The target was a bacterial (S)-2-haloacid dehalogenase, an enzyme that removes halogens from small organic acids. Its sequence: MYKAVLFDAYGTLLDVDAAAAKLAATDKFPELKTVWPELAALWRSRQLNYTWLRSLSHSYAPFWQLTCDSLDYALEALQLENQEMRDALLDLYRELDAYQDARPALDAVHAAGLPAAVLSNGNQEMIERAFAAAGLTDRLDSLLSVEDVGVFKPDPRVYQLGCARYDAQPEQILFVSSNGWDAAAAGLFGFTTIWANRAGMPVERLPRSPDFVAAGLEFVAAHLSAANS

The site spanned a helix rich in charged residues and the loop and strand that follow it. The binder was a nanobody, which began as: QVQLVESGGGLVQAGGSLRLSCAASGYTDSIKYMGWFRQAPGKEREGVAAMRLNGDITLYADSVKGRFTISRDKGKNTVYLQMDSLKPEDTATYYCAASSEGLVWRNFDHWGQGTQVTVSS

Structure prediction before any mutation:
């Protein structure tokens, strides 16, 4: 019996590759047309690595700063330094598209009589803008940001935000993430986990396996229907 | 205790405009978001427009995008709803609302008394 369903934001509800893909699809920057997948991958890799390193080194900064810093790194590494390109990518990143399965999954949570919340590495202002632009705000009950605890996932203080918000024990939280490391950490904390394995990658070799593995968010509806039976 | 006072409602012809105001007073230190909801007779209250008071982030219902604009006075806890191109279906009681939690419709938990907007054909 769940008290809430918590969703990761970036990569789970919001398409993190959309900024680079959209810009490359214009004719403004021909140099992006073939290299944008490498840019998106390096940008995301550095963004996540910086969250872990900054938490371990006790040097927290808002996720938006890490988003900017990791882009600057990726552009330099790929010899794509261009201020106009940088500003365009960041503008697109502020307002990423939602994945097509995001809204149906949130609707399924509400159809089950449960609140749907975001639990995100994004700072509060960043995720507020992103979800308003994506048109998902009317389907969300809370936007829980790591900014409230000053460390990033997978620190257990982050997952505790969900328990505190919903007056719940960890086992009463369903947690949904496309990031295998996030699902592993949430499961170790005690959440019931769905890993939305969009890329078809192997299960992470971490101390806890996800309780459920799915290709995307469509499984949320099926799981909640079975849990209510 | 936060007090929210709306003004500016009234009767207007379809296609016309109105501007609503809401002033927040009392214990406002924790209020980070303000916005507008509406309730037509026989219908549930719905979110219309909201904003983060310290920033430029706004939220609009799909039914009002492009026609309504939320704004604020800098240095005051006052927000405005500029309603343009009004339609009869915009007829409702409009409530000012505030939140300390987030820019999410369900987080608004402080309410004004409401002001009537009536749009005639």
């Amino acid at each position: 019996m769940y008290k809430a369903v918590l969703f990761d934001a970036y990569g789970t509800l919001l398409d993190v590759d959309a900024a680079a893909a959209k810009l490359a699809a214009t004719d403004k920057f021909p140099e992006l047309k073939t290299v944008w997948p490498e840019l998106a991958a390096l940008w995301r890799s550095r963004q996540l690595n910086y969250t872990w390193l900054r938490s371990l080194s006790h040097s927290y900064a808002p996720f938006w700063q890490l988003t900017c810093d990791s882009l600057d790194y990726a552009l330099e590494a790929l010899q794509l330094e261009n201020q106009e390109m940088r500003d365009a990518l960041l503008d697109l990143y502020r307002e990423l598209d939602a994945y097509q399965d995001a809204r149906p999954a949130l609707d399924a949570v509400h159809a089950a009589g449960l609140p749907a919340a975001v639990l995100s590495n994004g700072n509060q202002e960043m995720i507020e803008r992103a979800f308003a632009a994506a048109g998902l705000t009317d389907r969300l009950d809370s936007l829980l940001s790591v900014e409230d605890v000053g460390v990033f996932k997978p620190d257990p203080r982050v997952y505790q935000l969900g328990c505190a918000r919903y007056d719940a024990q960890p086992e009463q939280i369903l947690f949904v993430s496309s990031n295998g490391w996030d699902a592993a950490a949430a499961g170790l904390f005690g959440f019931t986990t769905i890993w939305a394995n969009r890329a078809g990658m192997p299960v992470e070799r971490l101390p806890r396996s996800p309780d459920f593995v799915a290709a995307g968010l469509e499984f949320v509806a099926a799981h909640l229907s079975a849990a209510n039976s | 205790q936060v007090q929210l006072v709306e003004s500016g409602g009234g009767l207007v012809q379809a296609g016309g405009s109105l501007r609503l105001s809401c002033a927040a007073s009392g214990y406002t230190d924790s209020i980070k978001y303000m916005g507008w909801f509406r309730q037509a007779p026989g219908k549930e209250r719905e979110g219309v427009a909201a904003m983060r008071l310290n920033g430029d982030i706004t939220l609009y219902a799909d039914s009002v995008k492009g026609r309504f604009t939320i704004s604020r006075d800098k240095g005051k806890n006052t927000v405005y709803l500029q309603m343009d191109s009004l339609k009869p279906e915009d007829t409702a009681t409009y409530y000012c609302a505030a939140s300390s939690e987030g820019l999410v419709w369900r987080n608004f938990d402080h309410w004004g008394q409401g002001t009537q907007v009536t749009v005639s054909s």

All structures and binding outcomes here were computational estimates, and none was measured. Numbering runs sequentially along each chain and follows no antibody scheme.

The target's helix presented Gln124, Glu125, Glu128, Arg129 and Ala132, and its loop and strand ran from Thr137 to Leu144, with His110 and Arg165 nearby. The nanobody's CDR1 and CDR2 loops lay mostly against the helix, while CDR3 reached from the helix across the loop and strand. Each mutant was built from, and compared with, the best design so far, called the parent sequence.

The first mutant carried Tyr33Asp in CDR1, where the tyrosine had rested against target Glu128 and hydrogen-bonded to it. It was predicted to bind far worse than the parent sequence, and no reliable pose emerged. Aspartate probably placed a negative charge beside the glutamate while removing both the ring and the hydrogen-bond donor.

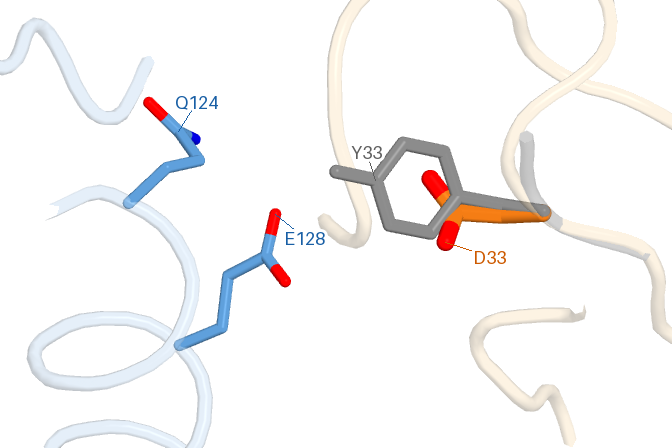
Tyr33Asp is overlaid on the parent sequence's pose near target Gln124 and Glu128, with the old side chain gray, the new one orange and target residues blue. Each close-up shows one of several predicted models, with close polar atoms joined by dashes; the text goes by what most predictions agree on, which may be fewer bonds.

Arg106Pro replaced a CDR3 arginine that lay against target Asp141, formed a salt bridge with it and hydrogen-bonded to the backbone of Asp138. This mutant came out far behind in the prediction and could not be placed with confidence. Proline cannot pair with an acid, and its rigid backbone may also have distorted the loop.

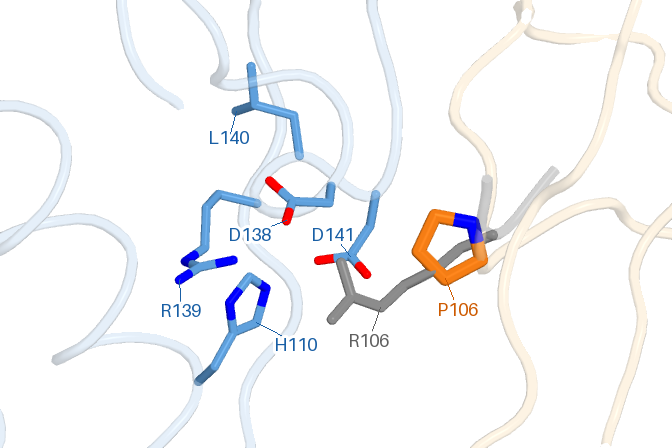
Arg106Pro is shown with target His110 and Asp138 through Asp141.

Tyr33Phe removed only the hydroxyl from the tyrosine that touched and hydrogen-bonded to target Glu128. By the model, the mutant was far less likely to bind. Its pose was too uncertain to read contacts from, but the result suggested that a ring alone was insufficient and that donating a hydrogen bond mattered here.

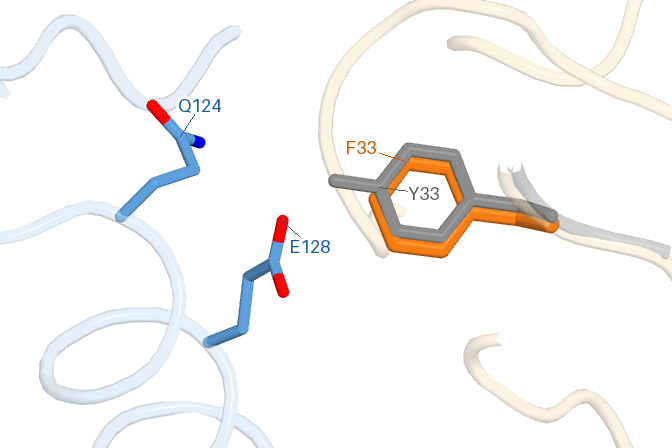
Tyr33Phe appears beside target Gln124 and Glu128.

In CDR3, Leu103Met changed a residue that met target Glu128 through both packing and a backbone hydrogen bond. Predicted binding was far worse, with no dependable placement. Methionine offers the same backbone groups, so the cause may have been its longer, more flexible side chain.

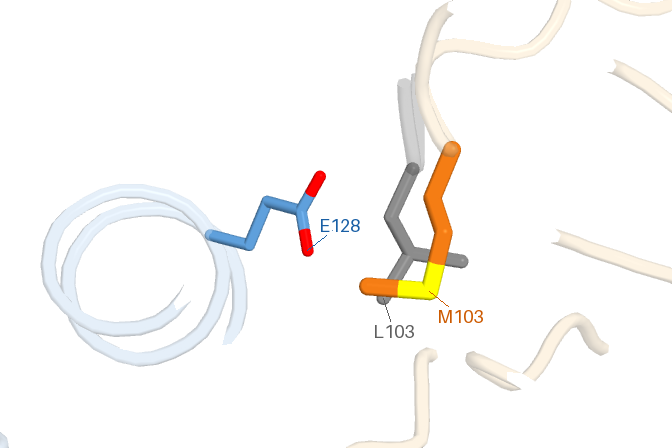
Leu103Met is superimposed on the parent sequence's pose next to target Glu128.

Ile57Phe altered the CDR2 isoleucine that sat against Glu125, Glu128 and Arg129 on the target helix. The prediction put this mutant far behind and gave no trustworthy pose. A broad, flat ring may have been too bulky for the space among those long side chains.

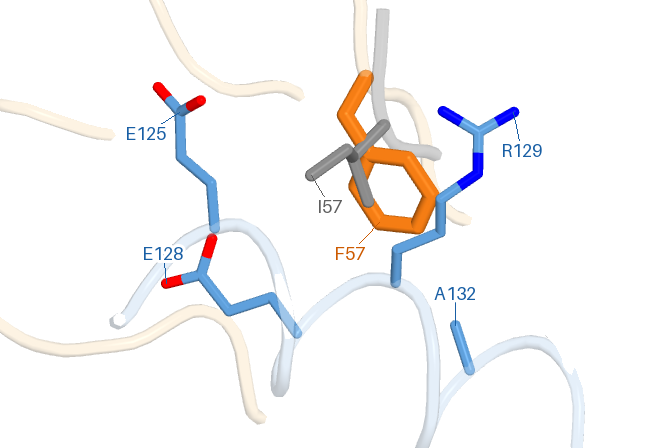
Ile57Phe is drawn with target Glu125, Glu128, Arg129 and Ala132.

Arg106Gly returned to the arginine that paired with target Asp141 and bonded to the Asp138 backbone. The mutant was predicted to bind far worse, and its position on the target was unresolved. Since flexible glycine and rigid proline fared alike, loss of the arginine side chain seemed a likelier cause than backbone stiffness alone.

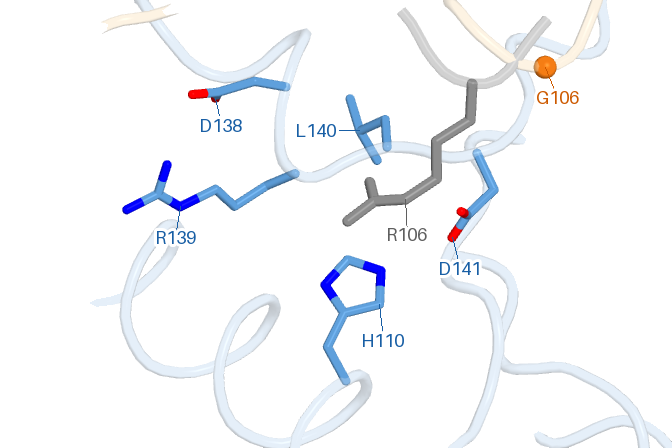
Arg106Gly is shown against target His110 and Asp138 through Asp141.

The next mutant combined Val104Gln and Asn107Leu in CDR3. The valine had nestled against target Thr137, Asp141 and Leu143, and the asparagine had hydrogen-bonded to the Asp141 backbone. The pair came out far behind in the prediction, without a credible pose. Glutamine may have been too long for its niche, and leucine's side chain cannot hydrogen-bond, but the two effects could not be separated.

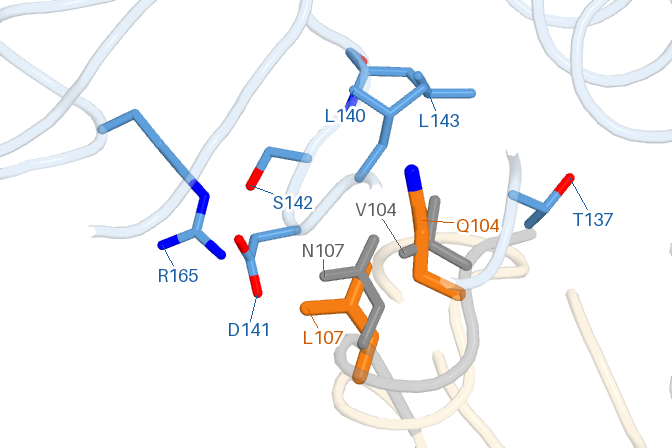
Val104Gln and Asn107Leu appear with target Thr137, Leu140 through Leu143, and Arg165.

Tyr33His put a different ring in place of the tyrosine that leaned on and hydrogen-bonded to target Glu128. This mutant was predicted to bind better and became the parent sequence. Histidine kept both interactions with Glu128. Elsewhere, binder Val104 gained contact with target Leu140, while hydrogen bonds were lost from binder Glu101 to target Ser142 and from binder Asn107 to the target's Asp141 backbone. Taken with the aspartate and phenylalanine results, this suggested that position 33 needed a ring able to donate a hydrogen bond. The contacts did not clearly explain histidine's advantage over tyrosine.

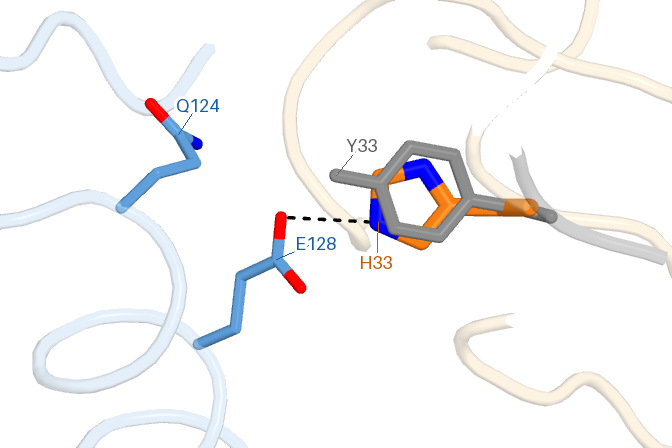
Tyr33His is drawn beside target Gln124 and Glu128.

Gly102Val added a side chain to a CDR3 glycine that only grazed target Gln124, Glu128 and Leu143. The model rated it far less likely to bind than the new parent sequence and found no convincing pose. A branched, nonpolar group may have crowded this partly polar spot or strained the loop.

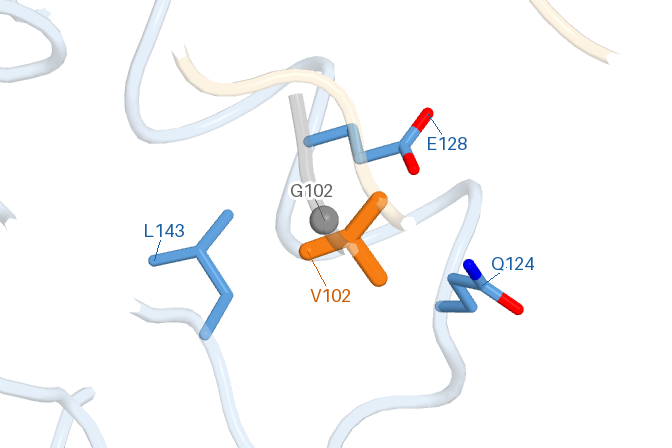
Gly102Val is shown among target Gln124, Glu128 and Leu143.

Gly55Ser in CDR2 and Gly102Ser in CDR3 came together. The first glycine had brushed target Glu125, and the second had made faint contact with Gln124, Glu128 and Leu143. The mutant came out ahead in the prediction, and both edits were carried forward. Ser55 only skimmed target Glu125 and Arg129, whereas Ser102 settled against Leu143 and hydrogen-bonded to its backbone and to Gln124. Binder Asn107 regained its bond to the target's Asp141 backbone, and binder Asp56 no longer sat close to the like charge of target Glu125. A small hydroxyl-bearing side chain plausibly suited position 102 where valine had not, though neither edit was tested alone.

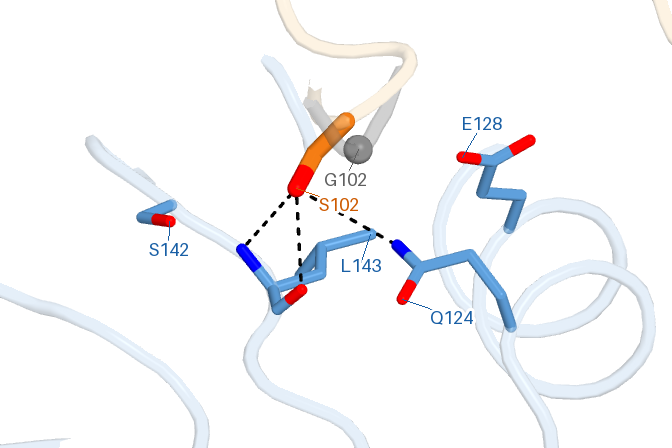
Gly102Ser appears with target Gln124, Glu128, Ser142 and Leu143.

Val104Thr exchanged a methyl for a hydroxyl on the valine that now touched target Thr137, Leu140 and Leu143. By the model, this mutant was more likely to bind, and it became the parent sequence. Threonine retained those contacts and added a hydrogen bond to the Leu140 backbone. Binder Ser102 gained contact with target Ser142, and binder Trp105 came against target Thr137, their backbones hydrogen-bonding. Threonine probably preserved valine's compact fit while satisfying an exposed backbone group.

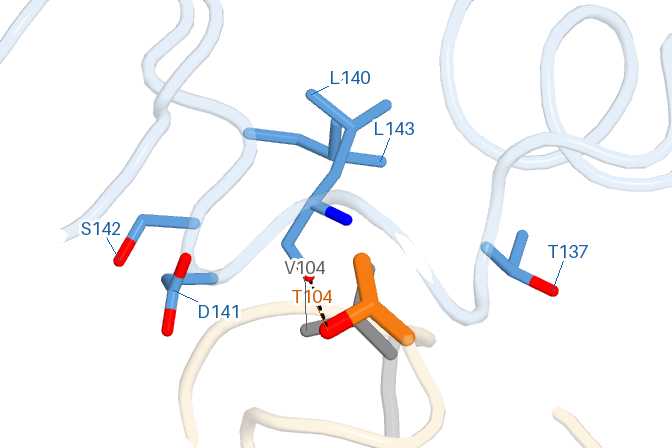
Val104Thr is shown with target Thr137 and Leu140 through Leu143.

Ser102His and Leu103Ile changed adjacent CDR3 residues. The serine had touched target Ser142 and Leu143 and bonded to the latter's backbone, while the leucine had its packing and backbone hydrogen bond with Glu128. The mutant was predicted to bind far worse. Both new residues kept those interactions, and His102 also reached Glu128. However, binder Thr104 and Trp105 lost their hydrogen bonds to the backbones of target Leu140 and Thr137, and binder Glu101 no longer packed against target Arg165. Added bulk or altered branching may have shifted the loop, though neither edit could be singled out.

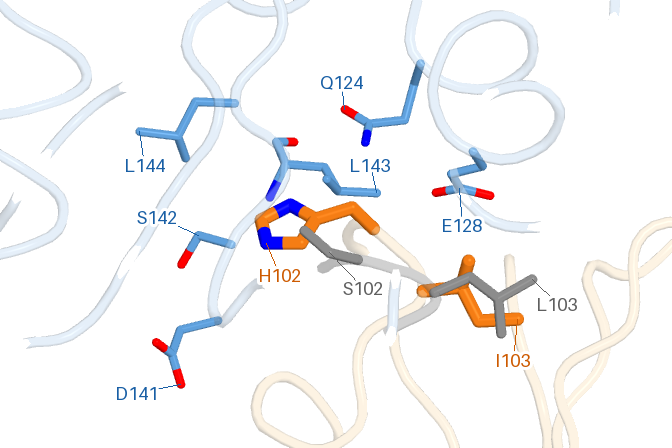
Ser102His and Leu103Ile are drawn with target Gln124, Glu128 and Asp141 through Leu144.

Asp56Arg reversed the charge of a CDR2 aspartate that formed a salt bridge with target Arg129. It fell far behind the parent sequence in the prediction. The new arginine made no consistent contact with the target, probably because an attraction to Arg129 had become a repulsion.

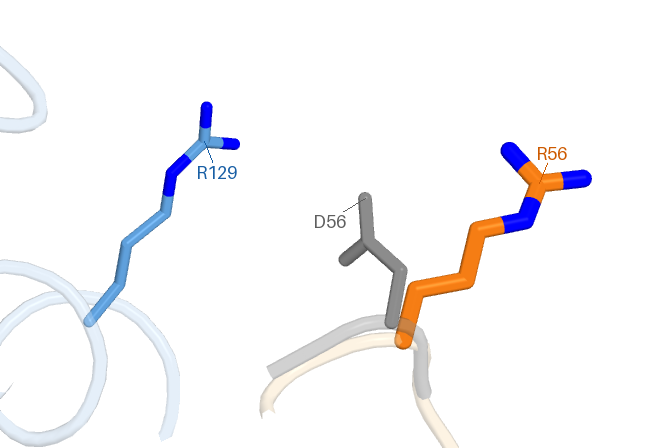
Asp56Arg appears beside target Arg129.

Arg106Phe replaced the arginine that by now lay along target His110 and Asp138 through Asp141, still forming its salt bridge with Asp141. The mutant was predicted to bind worse and was not kept. Phenylalanine touched the same residues but lacked the salt bridge. New hydrogen bonds joined binder Thr104 to the target's Asp141 backbone and binder Asn107 to target Arg165, while binder Glu101 lost its packing against Arg165. The setback was smaller than those of proline and glycine on an earlier parent sequence, suggesting that both bulk and charge contributed.

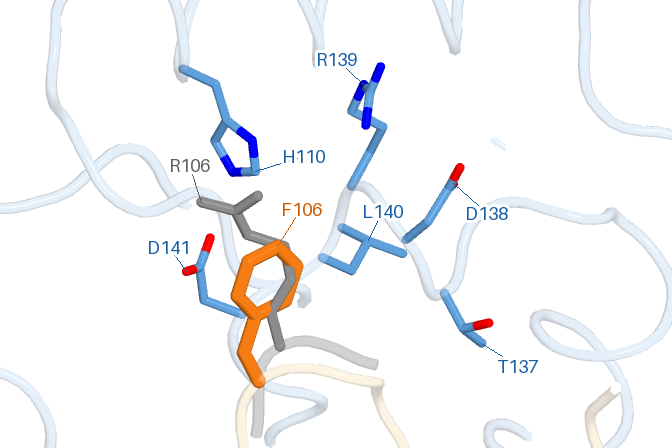
Arg106Phe is shown with target His110 and Thr137 through Asp141.

The best design overall carried Tyr33His, Gly55Ser, Gly102Ser and Val104Thr. It had a confidently modelled interface and was predicted to bind far better than the starting nanobody. Its sequence: QVQLVESGGGLVQAGGSLRLSCAASGYTDSIKHMGWFRQAPGKEREGVAAMRLNSDITLYADSVKGRFTISRDKGKNTVYLQMDSLKPEDTATYYCAASSESLTWRNFDHWGQGTQVTVSS

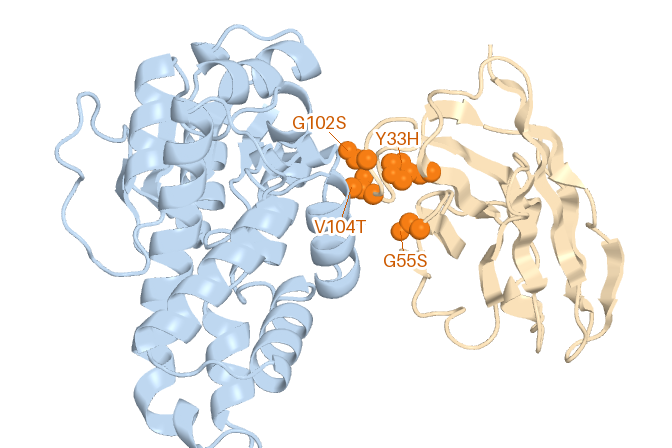
The whole final complex is shown with the target pale blue, the binder pale orange and the side chains that differ from the start as orange spheres.

Along the target helix, the predictions favored a binder that surrounded Glu128 with a hydrogen-bond-donating ring at position 33, preferably histidine, and the aliphatic side chains of Ile57 and Leu103. They also favored complementary charges, with binder Asp56 facing target Arg129 and binder Arg106 facing target Asp141. Binder Arg52 and Glu101 formed further salt bridges to target Glu128 and Arg165, though neither was edited.

Along the target's loop and strand, the favored design used small hydroxyl-bearing residues to reach the backbone: threonine at binder position 104 and serine at 102, the latter introduced only alongside Ser55. The predictions argued against placing like charges together, removing the donor at 33, giving up the arginine at 106, or putting larger or differently shaped side chains at 57 and 102 through 104.